The binder covers a surface built around a strand of its target, where methionine, phenylalanine and leucine side chains sit in a row, flanked by more polar residues. The target is an intracellular proteinase inhibitor BsuPI domain-containing protein from Bacillales.

Target sequence: MKWDGKVTVDVDQATFTFTVKNNSEQPIILEFPTSQSYDYSVYNAQGERVYHFSKGKMFLQALQYKTLNKGEQIQFESIWNYKTNEAERVPAGMYTVNAILTIRKINDTLVHSQPSTTFEFYIPAENTAFK

The starting design is a 94-residue minibinder: NFLDGLSKNMSIDELIEKFEELVNILKGFVDEEDDKKLFDELMSSLKKNGYEPLSIAIKIIKILKRKVENGELPEEYLEAFIEFLKRLFIVNNQ

Here is the predicted structure of the unmutated complex.
Amino acid sequence: MKWDGKVTVDVDQATFTFTVKNNSEQPIILEFPTSQSYDYSVYNAQGERVYHFSKGKMFLQALQYKTLNKGEQIQFESIWNYKTNEAERVPAGMYTVNAILTIRKINDTLVHSQPSTTFEFYIPAENTAFK
Amino acid sequence: NFLDGLSKNMSIDELIEKFEELVNILKGFVDEEDDKKLFDELMSSLKKNGYEPLSIAIKIIKILKRKVENGELPEEYLEAFIEFLKRLFIVNNQ
Repeated sequence: MKWDGKVTVDVDQATFTFTVKNNSEQPIILEFPTSQSYDYSVYNAQGERVYHFSKGKMFLQALQYKTLNKGEQIQFESIWNYKTNEAERVPAGMYTVNAILTIRKINDTLVHSQPSTTFEFYIPAENTAFK
Repeated sequence: NFLDGLSKNMSIDELIEKFEELVNILKGFVDEEDDKKLFDELMSSLKKNGYEPLSIAIKIIKILKRKVENGELPEEYLEAFIEFLKRLFIVNNQ
């Protein structure tokens, strides 16, 4: 199983795409303990967290099951408007995303840890000339 | 009375169905279109994504509290709304 992330950067927002792929020969069944399928946090160059996706959200208390046959994948998309959880625009610069797949079980076996991926991207300066 | 009908043993699907019934009743007590839109957003997010911003729930609670204070809404409907939120959702504050 492979868990990856990528980003498309625009002036006003980043679009994150997270992908889970079954690169094994056998089917996998993913169990999620709530309606949440992923989480991510964004960190500035000083290592400080500036955004946490799941903070301030209520998730449905219902199990989810997702099945991936050989070579199948699921993609998740999240748009971030470059604002902290307190709605303050972050400055331009290098940022780091850490994203997790919020599964509890694979094929009815408890996972030891949730799959995690980390990647960097550059946030451009806010273009105030066109406001 | 929705409080009298609540059971600790209700399935999540039964809870969602009863919650929607309560939300539709509560919309009938609300006059402003912008306030009604909050109820629509709550149910749309639940059905589409299975999650919702806590801020929307807080805004709705404030509206309902004012209706109760003004004698326009029975207090038990506000209590039922809060109980449904507690039973349906988990909140991440990290």

It has four helices and a short strand near its C-terminus. That strand pairs with the target's backbone between Gly56 and Gln61, while the loop leading into the binder's third helix meets the same stretch. Every structure here is a computed model, and every outcome is a prediction drawn from those models rather than a measurement.

Each trial mutates the parent, meaning the best binder so far.

What happens when Ser11 goes to Glu in a loop and Glu76 to Asp in the fourth helix?

Prediction: The modelled interaction gets stronger. Neither position holds a steady contact with the target, before or after. Elsewhere, binder Leu85 takes up packing against target Met58 as binder Ala57 gives it up, and binder Ile12 reaches target Ser35, but such shifts do not clearly explain the gain. Both mutations are carried forward.

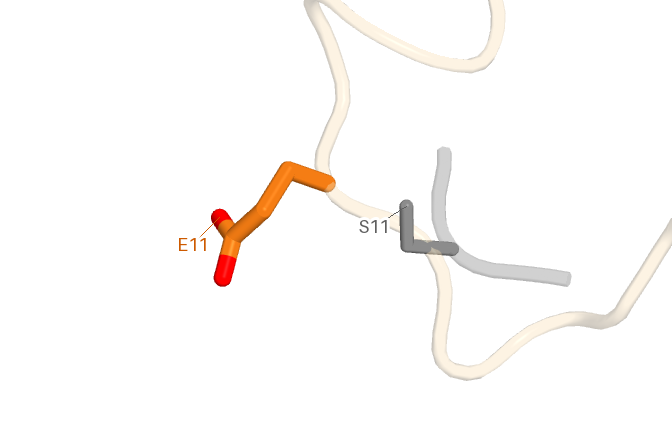
Ser11 to Glu, with the old binder laid onto the new pose, the old side chain gray and the new one orange; target residues, blue in other close-ups, are too distant to be drawn. Dashes in these pictures mark polar contacts in a single prediction; the text counts only contacts that most of the models share.

How does the binder respond to Lys8 to Arg in a loop, with Leu88 to Ile at the end of the fourth helix?

Prediction: It is much less likely to bind, by the model. Position 8 only grazes target Gln61 either way. Ile88 rests against target Leu60 but lacks the backbone hydrogen bond that Leu88 makes to target Gln61. The binder also shifts: its residues 10 to 12 gain contacts, while its Gly50 lets go of target Ser35 and its Tyr51 leaves target Phe53 and Lys57.

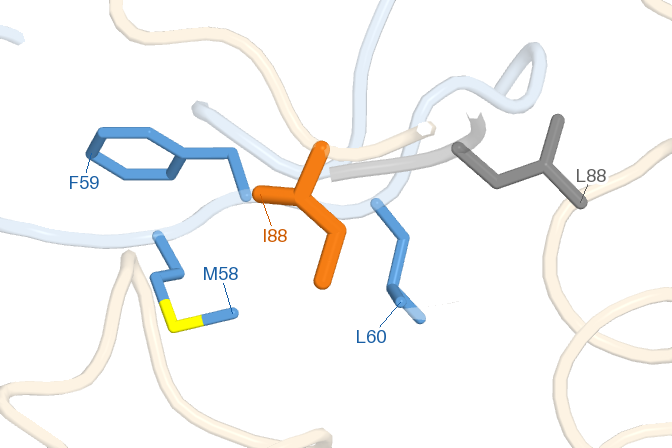
Leu88 to Ile beside target Met58, Phe59 and Leu60, with the old binder laid onto the new pose.

What does Leu54 to Pro do at the start of the third helix?

Prediction: It is expected to destabilize the complex greatly. Leu54 lies against target Gly56 and Met58 and shares a backbone hydrogen bond with that glycine. Proline keeps only the Met58 contact, and the shift seen in the previous trial recurs. Proline has no backbone NH to donate, which plausibly explains the missing bond.

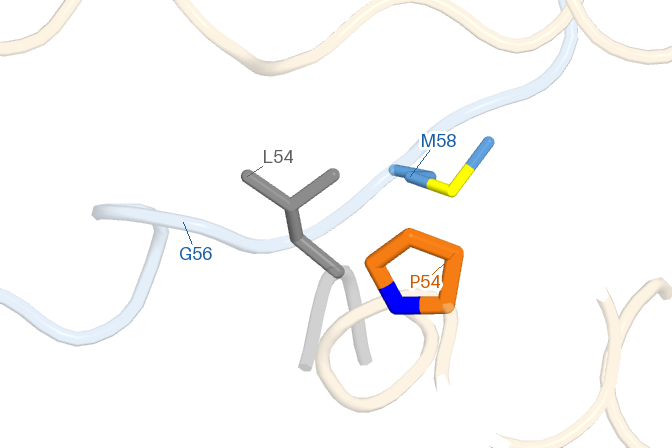
Leu54 to Pro beside target Gly56 and Met58.

What about Ala57 to Leu in the third helix, together with Phe89 to Leu in the strand?

Prediction: The modelled interaction gets far weaker. Phe89 spans target Met58, Phe59 and Leu60, whereas leucine reaches only Leu60. Binder Leu57 does settle against target Met58, but binder Gly50 and Tyr51 again lose contacts. The broad aromatic ring may be hard to replace, although the pair does not isolate its role.

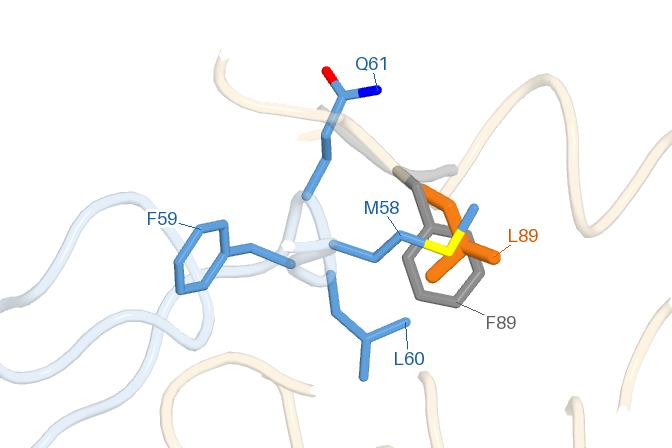
Phe89 to Leu with target Met58, Phe59, Leu60 and Gln61.

How does Leu54 to Ile fare on its own?

Prediction: The swap is computed to diminish binding sharply. Isoleucine still touches target Gly56, but loses both the backbone bond to it and the packing against target Met58. Binder Leu85 also comes away from that methionine. Since the two isomers are equally large and similarly greasy, the exact fit seems to matter.

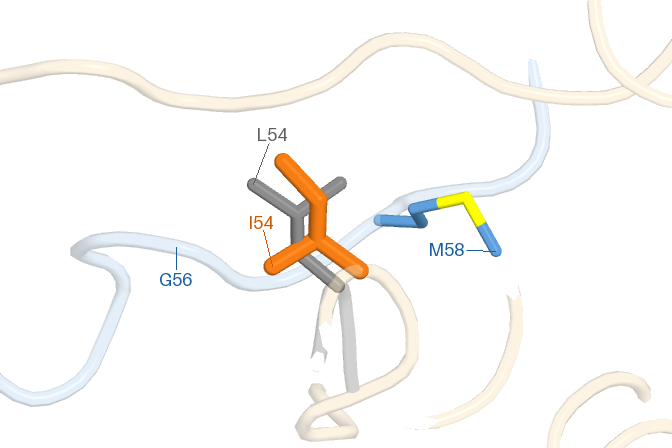
Leu54 to Ile next to target Gly56 and Met58.

What follows from Ile90 to Tyr in the strand and Asn93 to Tyr in the tail?

Prediction: The pair is predicted to destabilize the complex. Tyr90 preserves the backbone bond to target Phe59, but its side chain lies against target Gln61 instead of that phenylalanine. Position 93 merely brushes target Lys55 in both designs. Lost nonpolar packing at position 90 is a reasonable suspect.

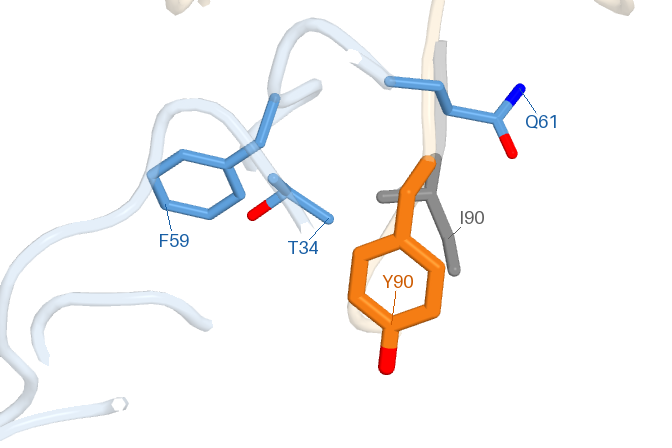
Ile90 to Tyr with target Thr34, Phe59 and Gln61.

What if Ile16 goes to Val in the first helix, Tyr51 to Ser in the loop before the third, and Leu54 to Glu?

Prediction: Binding becomes far less likely, by the model. Val16 nearly loses touch with target Leu60. Ser51 gives up the tyrosine's packing against target Phe53, Lys57 and Phe59, and Glu54 hardly reaches target Gly56. The backbone bond from binder Glu52 to target Met58 goes too. All three mutations remove nonpolar surface, so any could contribute.

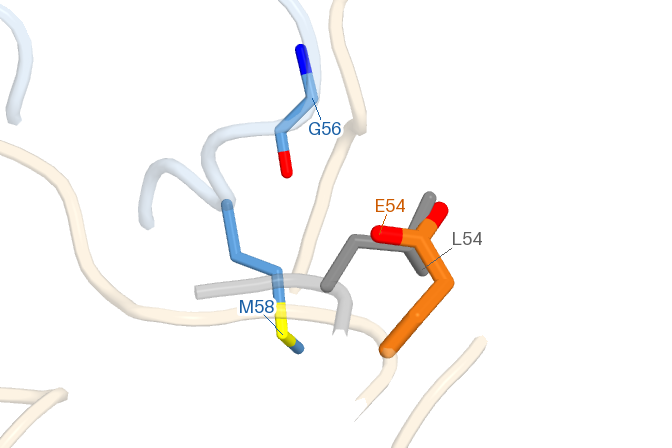
Leu54 to Glu near target Gly56 and Met58.

How do Ile16 to Met, Leu54 to Trp and, in the strand, Val91 to Glu work together?

Prediction: They are expected to diminish binding severely. In the parent, Ile16 meets target Leu60, while Leu54 and Val91 both meet target Met58. The variant cannot be placed reliably on the target, so its contacts are unknown. A bulky ring and a charge may both be awkward around that methionine.

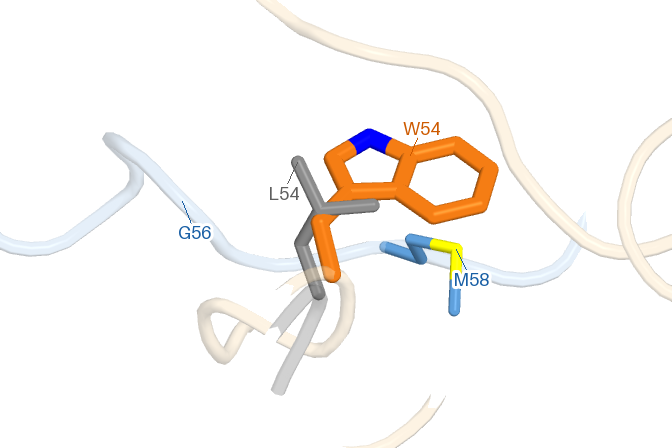
Leu54 to Trp by target Gly56 and Met58, with the variant laid onto the parent's pose.

What is the effect of Glu52 to Met, in the loop before the third helix?

Prediction: This mutation is predicted to stabilize the complex. Both residues make a backbone hydrogen bond with target Met58 and lie against it, and contacts elsewhere stay the same. The likely difference is chemical: a flexible, nonpolar side chain suits a neighboring methionine better than a carboxylate, which prefers water. Met52 joins the parent.

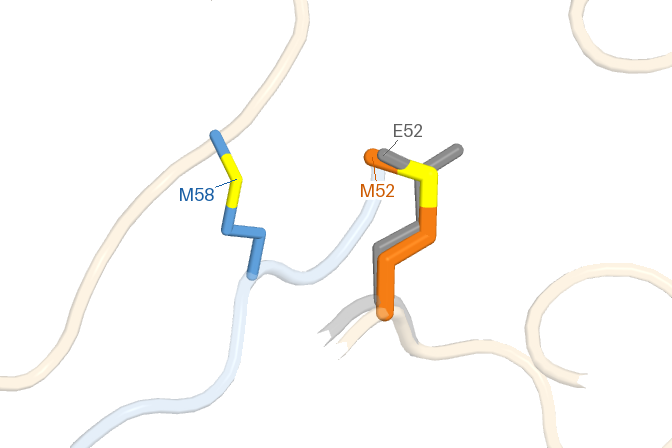
Glu52 to Met alongside target Met58.

Where do Leu54 to Val, Leu85 to Lys in the fourth helix, and Val91 to Ala leave the design?

Prediction: The modelled interaction is about unchanged, and the parent stays. Val54 keeps the bond to target Gly56 and packs along target Gly56, Lys57 and Met58, so branching near the backbone cannot by itself explain the isoleucine result. Lys85 still touches target Met58, perhaps through its hydrocarbon stem. Ala91 makes only glancing contact, and binder Asn92 loses its backbone bond to target Gly56. Gains and losses may cancel.

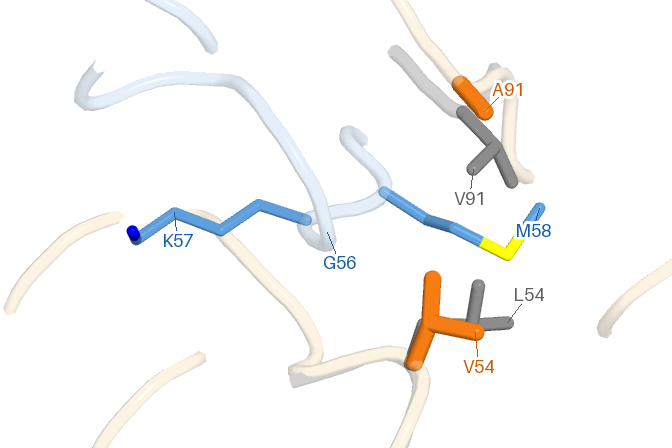
Leu54 to Val and Val91 to Ala around target Gly56, Lys57 and Met58.

What comes of Lys8 to Arg, with Ile12 to Val in the first helix and Leu46 to Ile in the second?

Prediction: The design is less likely to bind, by the model. Ile12 sits against target Ser35, Ala62 and Gln64, whereas the shorter valine only skims the surface. Ile46 loses leucine's contact with target Leu60, and position 8 remains peripheral. Even conservative swaps appear able to loosen the packing, though their separate costs are unknown.

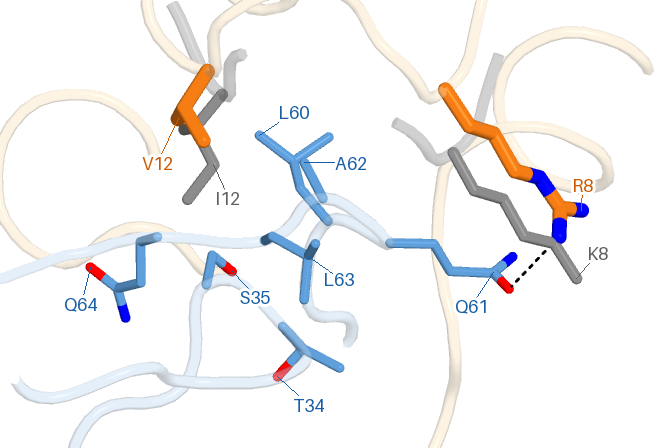
Ile12 to Val and Lys8 to Arg with target Thr34, Ser35 and Leu60 through Gln64.

What happens with Ile16 to Phe plus two strand mutations, Phe89 to Asn and Asn92 to Asp?

Prediction: The modelled interaction gets much weaker. Phe16 has no steady contact with the target. Asn89 makes a backbone bond to target Phe59 but forfeits the ring's packing across target Met58 to Leu60. Asp92 loses the hydrogen bonds to target Ser54 and Gly56, and binder Arg87 and Leu88 lose theirs to target Gln61. The strand as a whole seems to sit differently.

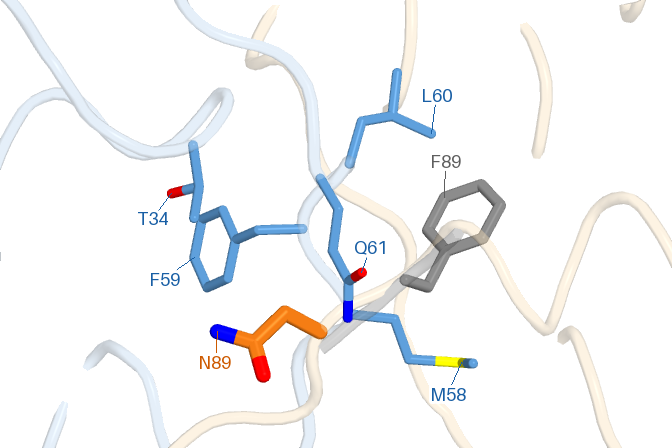
Phe89 to Asn with target Thr34 and Met58 through Gln61.

How about Asn9 to Val in a loop, along with Ile90 to Glu?

Prediction: Together they are predicted to diminish binding. Position 9 makes no lasting target contact in either form. Glu90 retains the backbone bond to target Phe59 and the contact with target Gln61, but stops packing against the phenylalanine. This echoes Tyr90 and suggests that an aliphatic side chain is useful here.

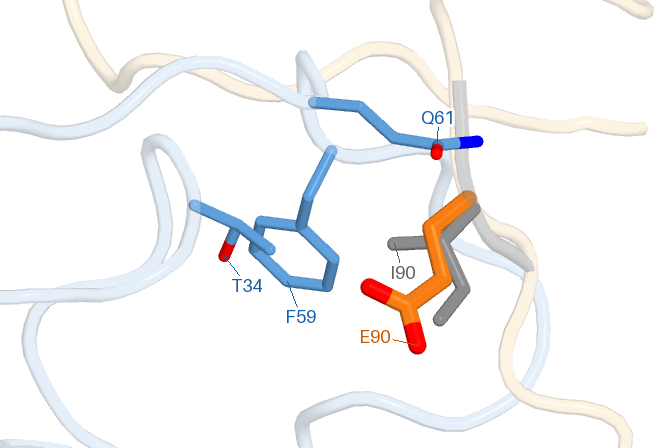
Ile90 to Glu near target Thr34, Phe59 and Gln61.

What do Tyr51 to Ile and Phe89 to Tyr do as a pair?

Prediction: They strongly destabilize the modelled complex. Ile51 still meets target Lys57 and Phe59 but no longer reaches target Phe53. Tyr89 keeps the contacts of phenylalanine, while binder Ile12 slips off target Ser35 and Gln64. The cost could come from the missing ring at 51, the added hydroxyl in a greasy spot at 89, or both.

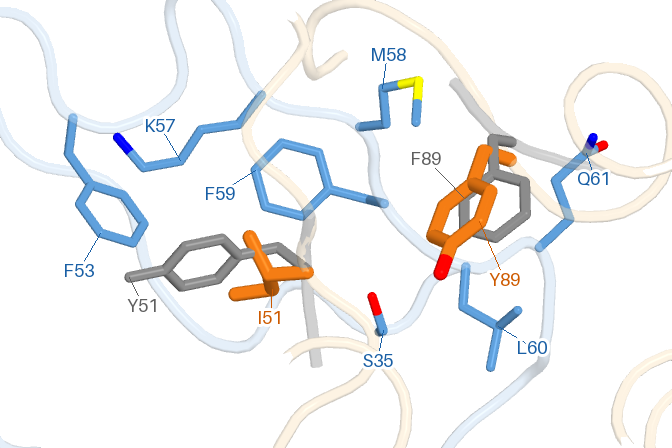
Phe89 to Tyr and Tyr51 to Ile with target Ser35, Phe53 and Lys57 through Gln61.

What does Ile90 to Val do alone?

Prediction: Expected binding holds roughly steady, and the parent keeps isoleucine. Valine preserves both the backbone bond and the packing with target Phe59, trading target Gln61 for Thr34. Unlike tyrosine and glutamate, it stays against the phenylalanine, which supports the idea that this contact matters.

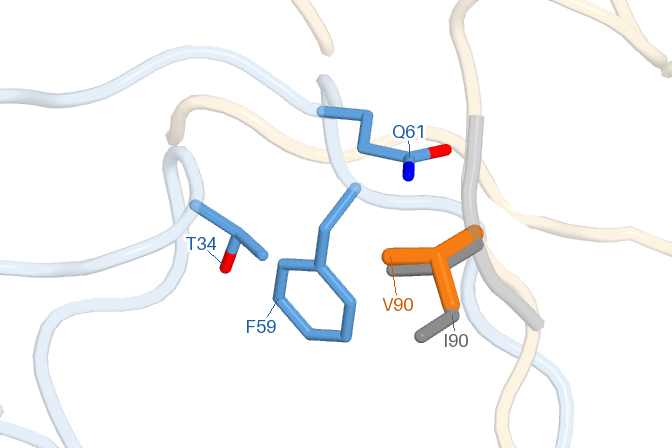
Ile90 to Val beside target Thr34, Phe59 and Gln61.

What if Pro53 goes to Ser just before the third helix, with Asn93 to Leu and Gln94 to Asn in the tail?

Prediction: The trio is predicted to boost binding. Ser53 grazes target Gly56, as proline does, and now target Met58 too. Leu93 stays at the fringe of target Lys55, and Asn94 keeps the backbone-mediated hydrogen bonds to target Arg49 and His52. These nearly identical contacts leave the gain unexplained. All three mutations enter the parent.

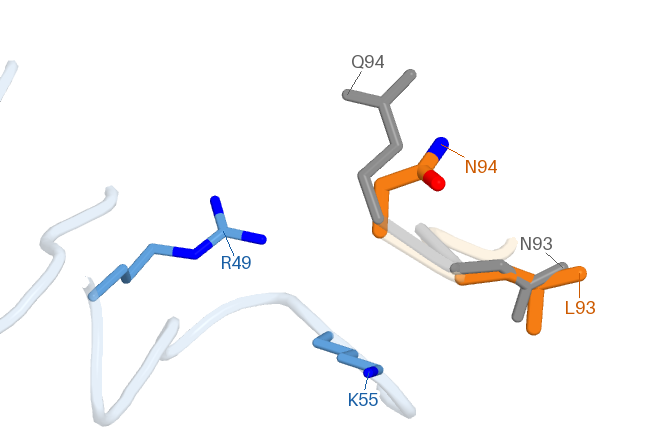
Gln94 to Asn and Asn93 to Leu with target Arg49 and Lys55.

How does the design take Leu54 to Ala, Phe84 to Tyr in the fourth helix, and Phe89 to Tyr?

Prediction: By the model, it is far less likely to bind. Ala54 keeps the bond to target Gly56 and the contact with target Met58, but no longer packs against the glycine. Position 84 has no steady target contact. Tyr89 keeps its packing and adds a backbone hydrogen bond to target Gln61, yet binder Ile12 again leaves target Ser35 and Gln64. Both Tyr89 variants share that loss, which casts suspicion on the hydroxyl without isolating it.

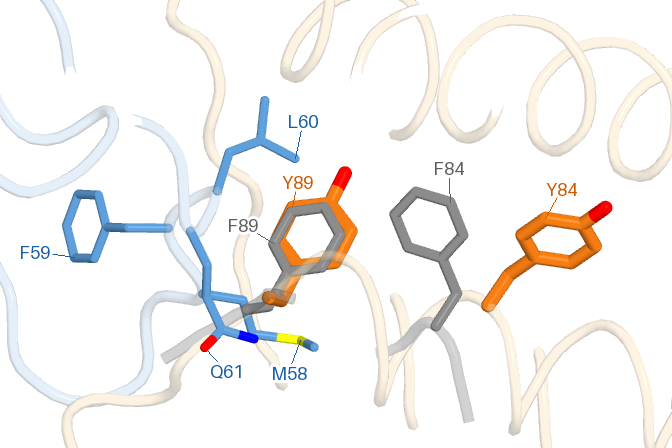
Phe89 to Tyr and Phe84 to Tyr with target Met58 through Gln61.

The best design overall is: NFLDGLSKNMEIDELIEKFEELVNILKGFVDEEDDKKLFDELMSSLKKNGYMSLSIAIKIIKILKRKVENGELPEDYLEAFIEFLKRLFIVNLN

It carries Ser11 to Glu, Glu52 to Met, Pro53 to Ser, Glu76 to Asp, Asn93 to Leu and Gln94 to Asn. Its modelled interaction is far stronger than that of the start, and its interface is predicted with confidence.

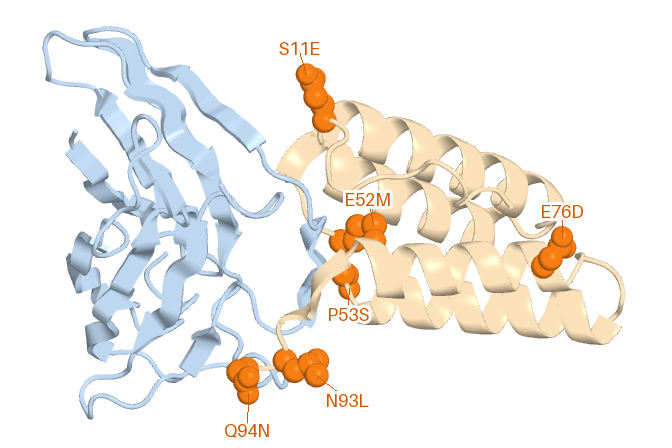
The whole final complex, with the target pale blue, the binder pale orange and side chains that differ from the start as orange spheres.

The predictions favor a binder that hydrogen-bonds along the target's backbone from Gly56 to Gln61 and covers target Met58, Phe59 and Leu60 with well-fitted nonpolar side chains. Binder positions 52, 54, 88, 90 and 92 supply the backbone pairing. On the binder, the clearest side-chain preferences are methionine over glutamate at 52, leucine at 54 (with valine tolerated in one combination), and isoleucine or valine at 90. Combined mutations also argue, less directly, for keeping Phe89 across the target's hydrophobic row, Tyr51 against target Phe53, Asn92 bonded to target Ser54, and the binder's Ile12, Leu46 and Leu88.

The models disfavor proline or isoleucine at binder position 54, and designs with Ala, Glu or Trp there also fare badly. So does every design that replaces Phe89, while those with Tyr or Glu at 90 fall back less steeply. Even a near-identical side chain is best avoided if it costs a backbone bond or pulls its neighbors off the target.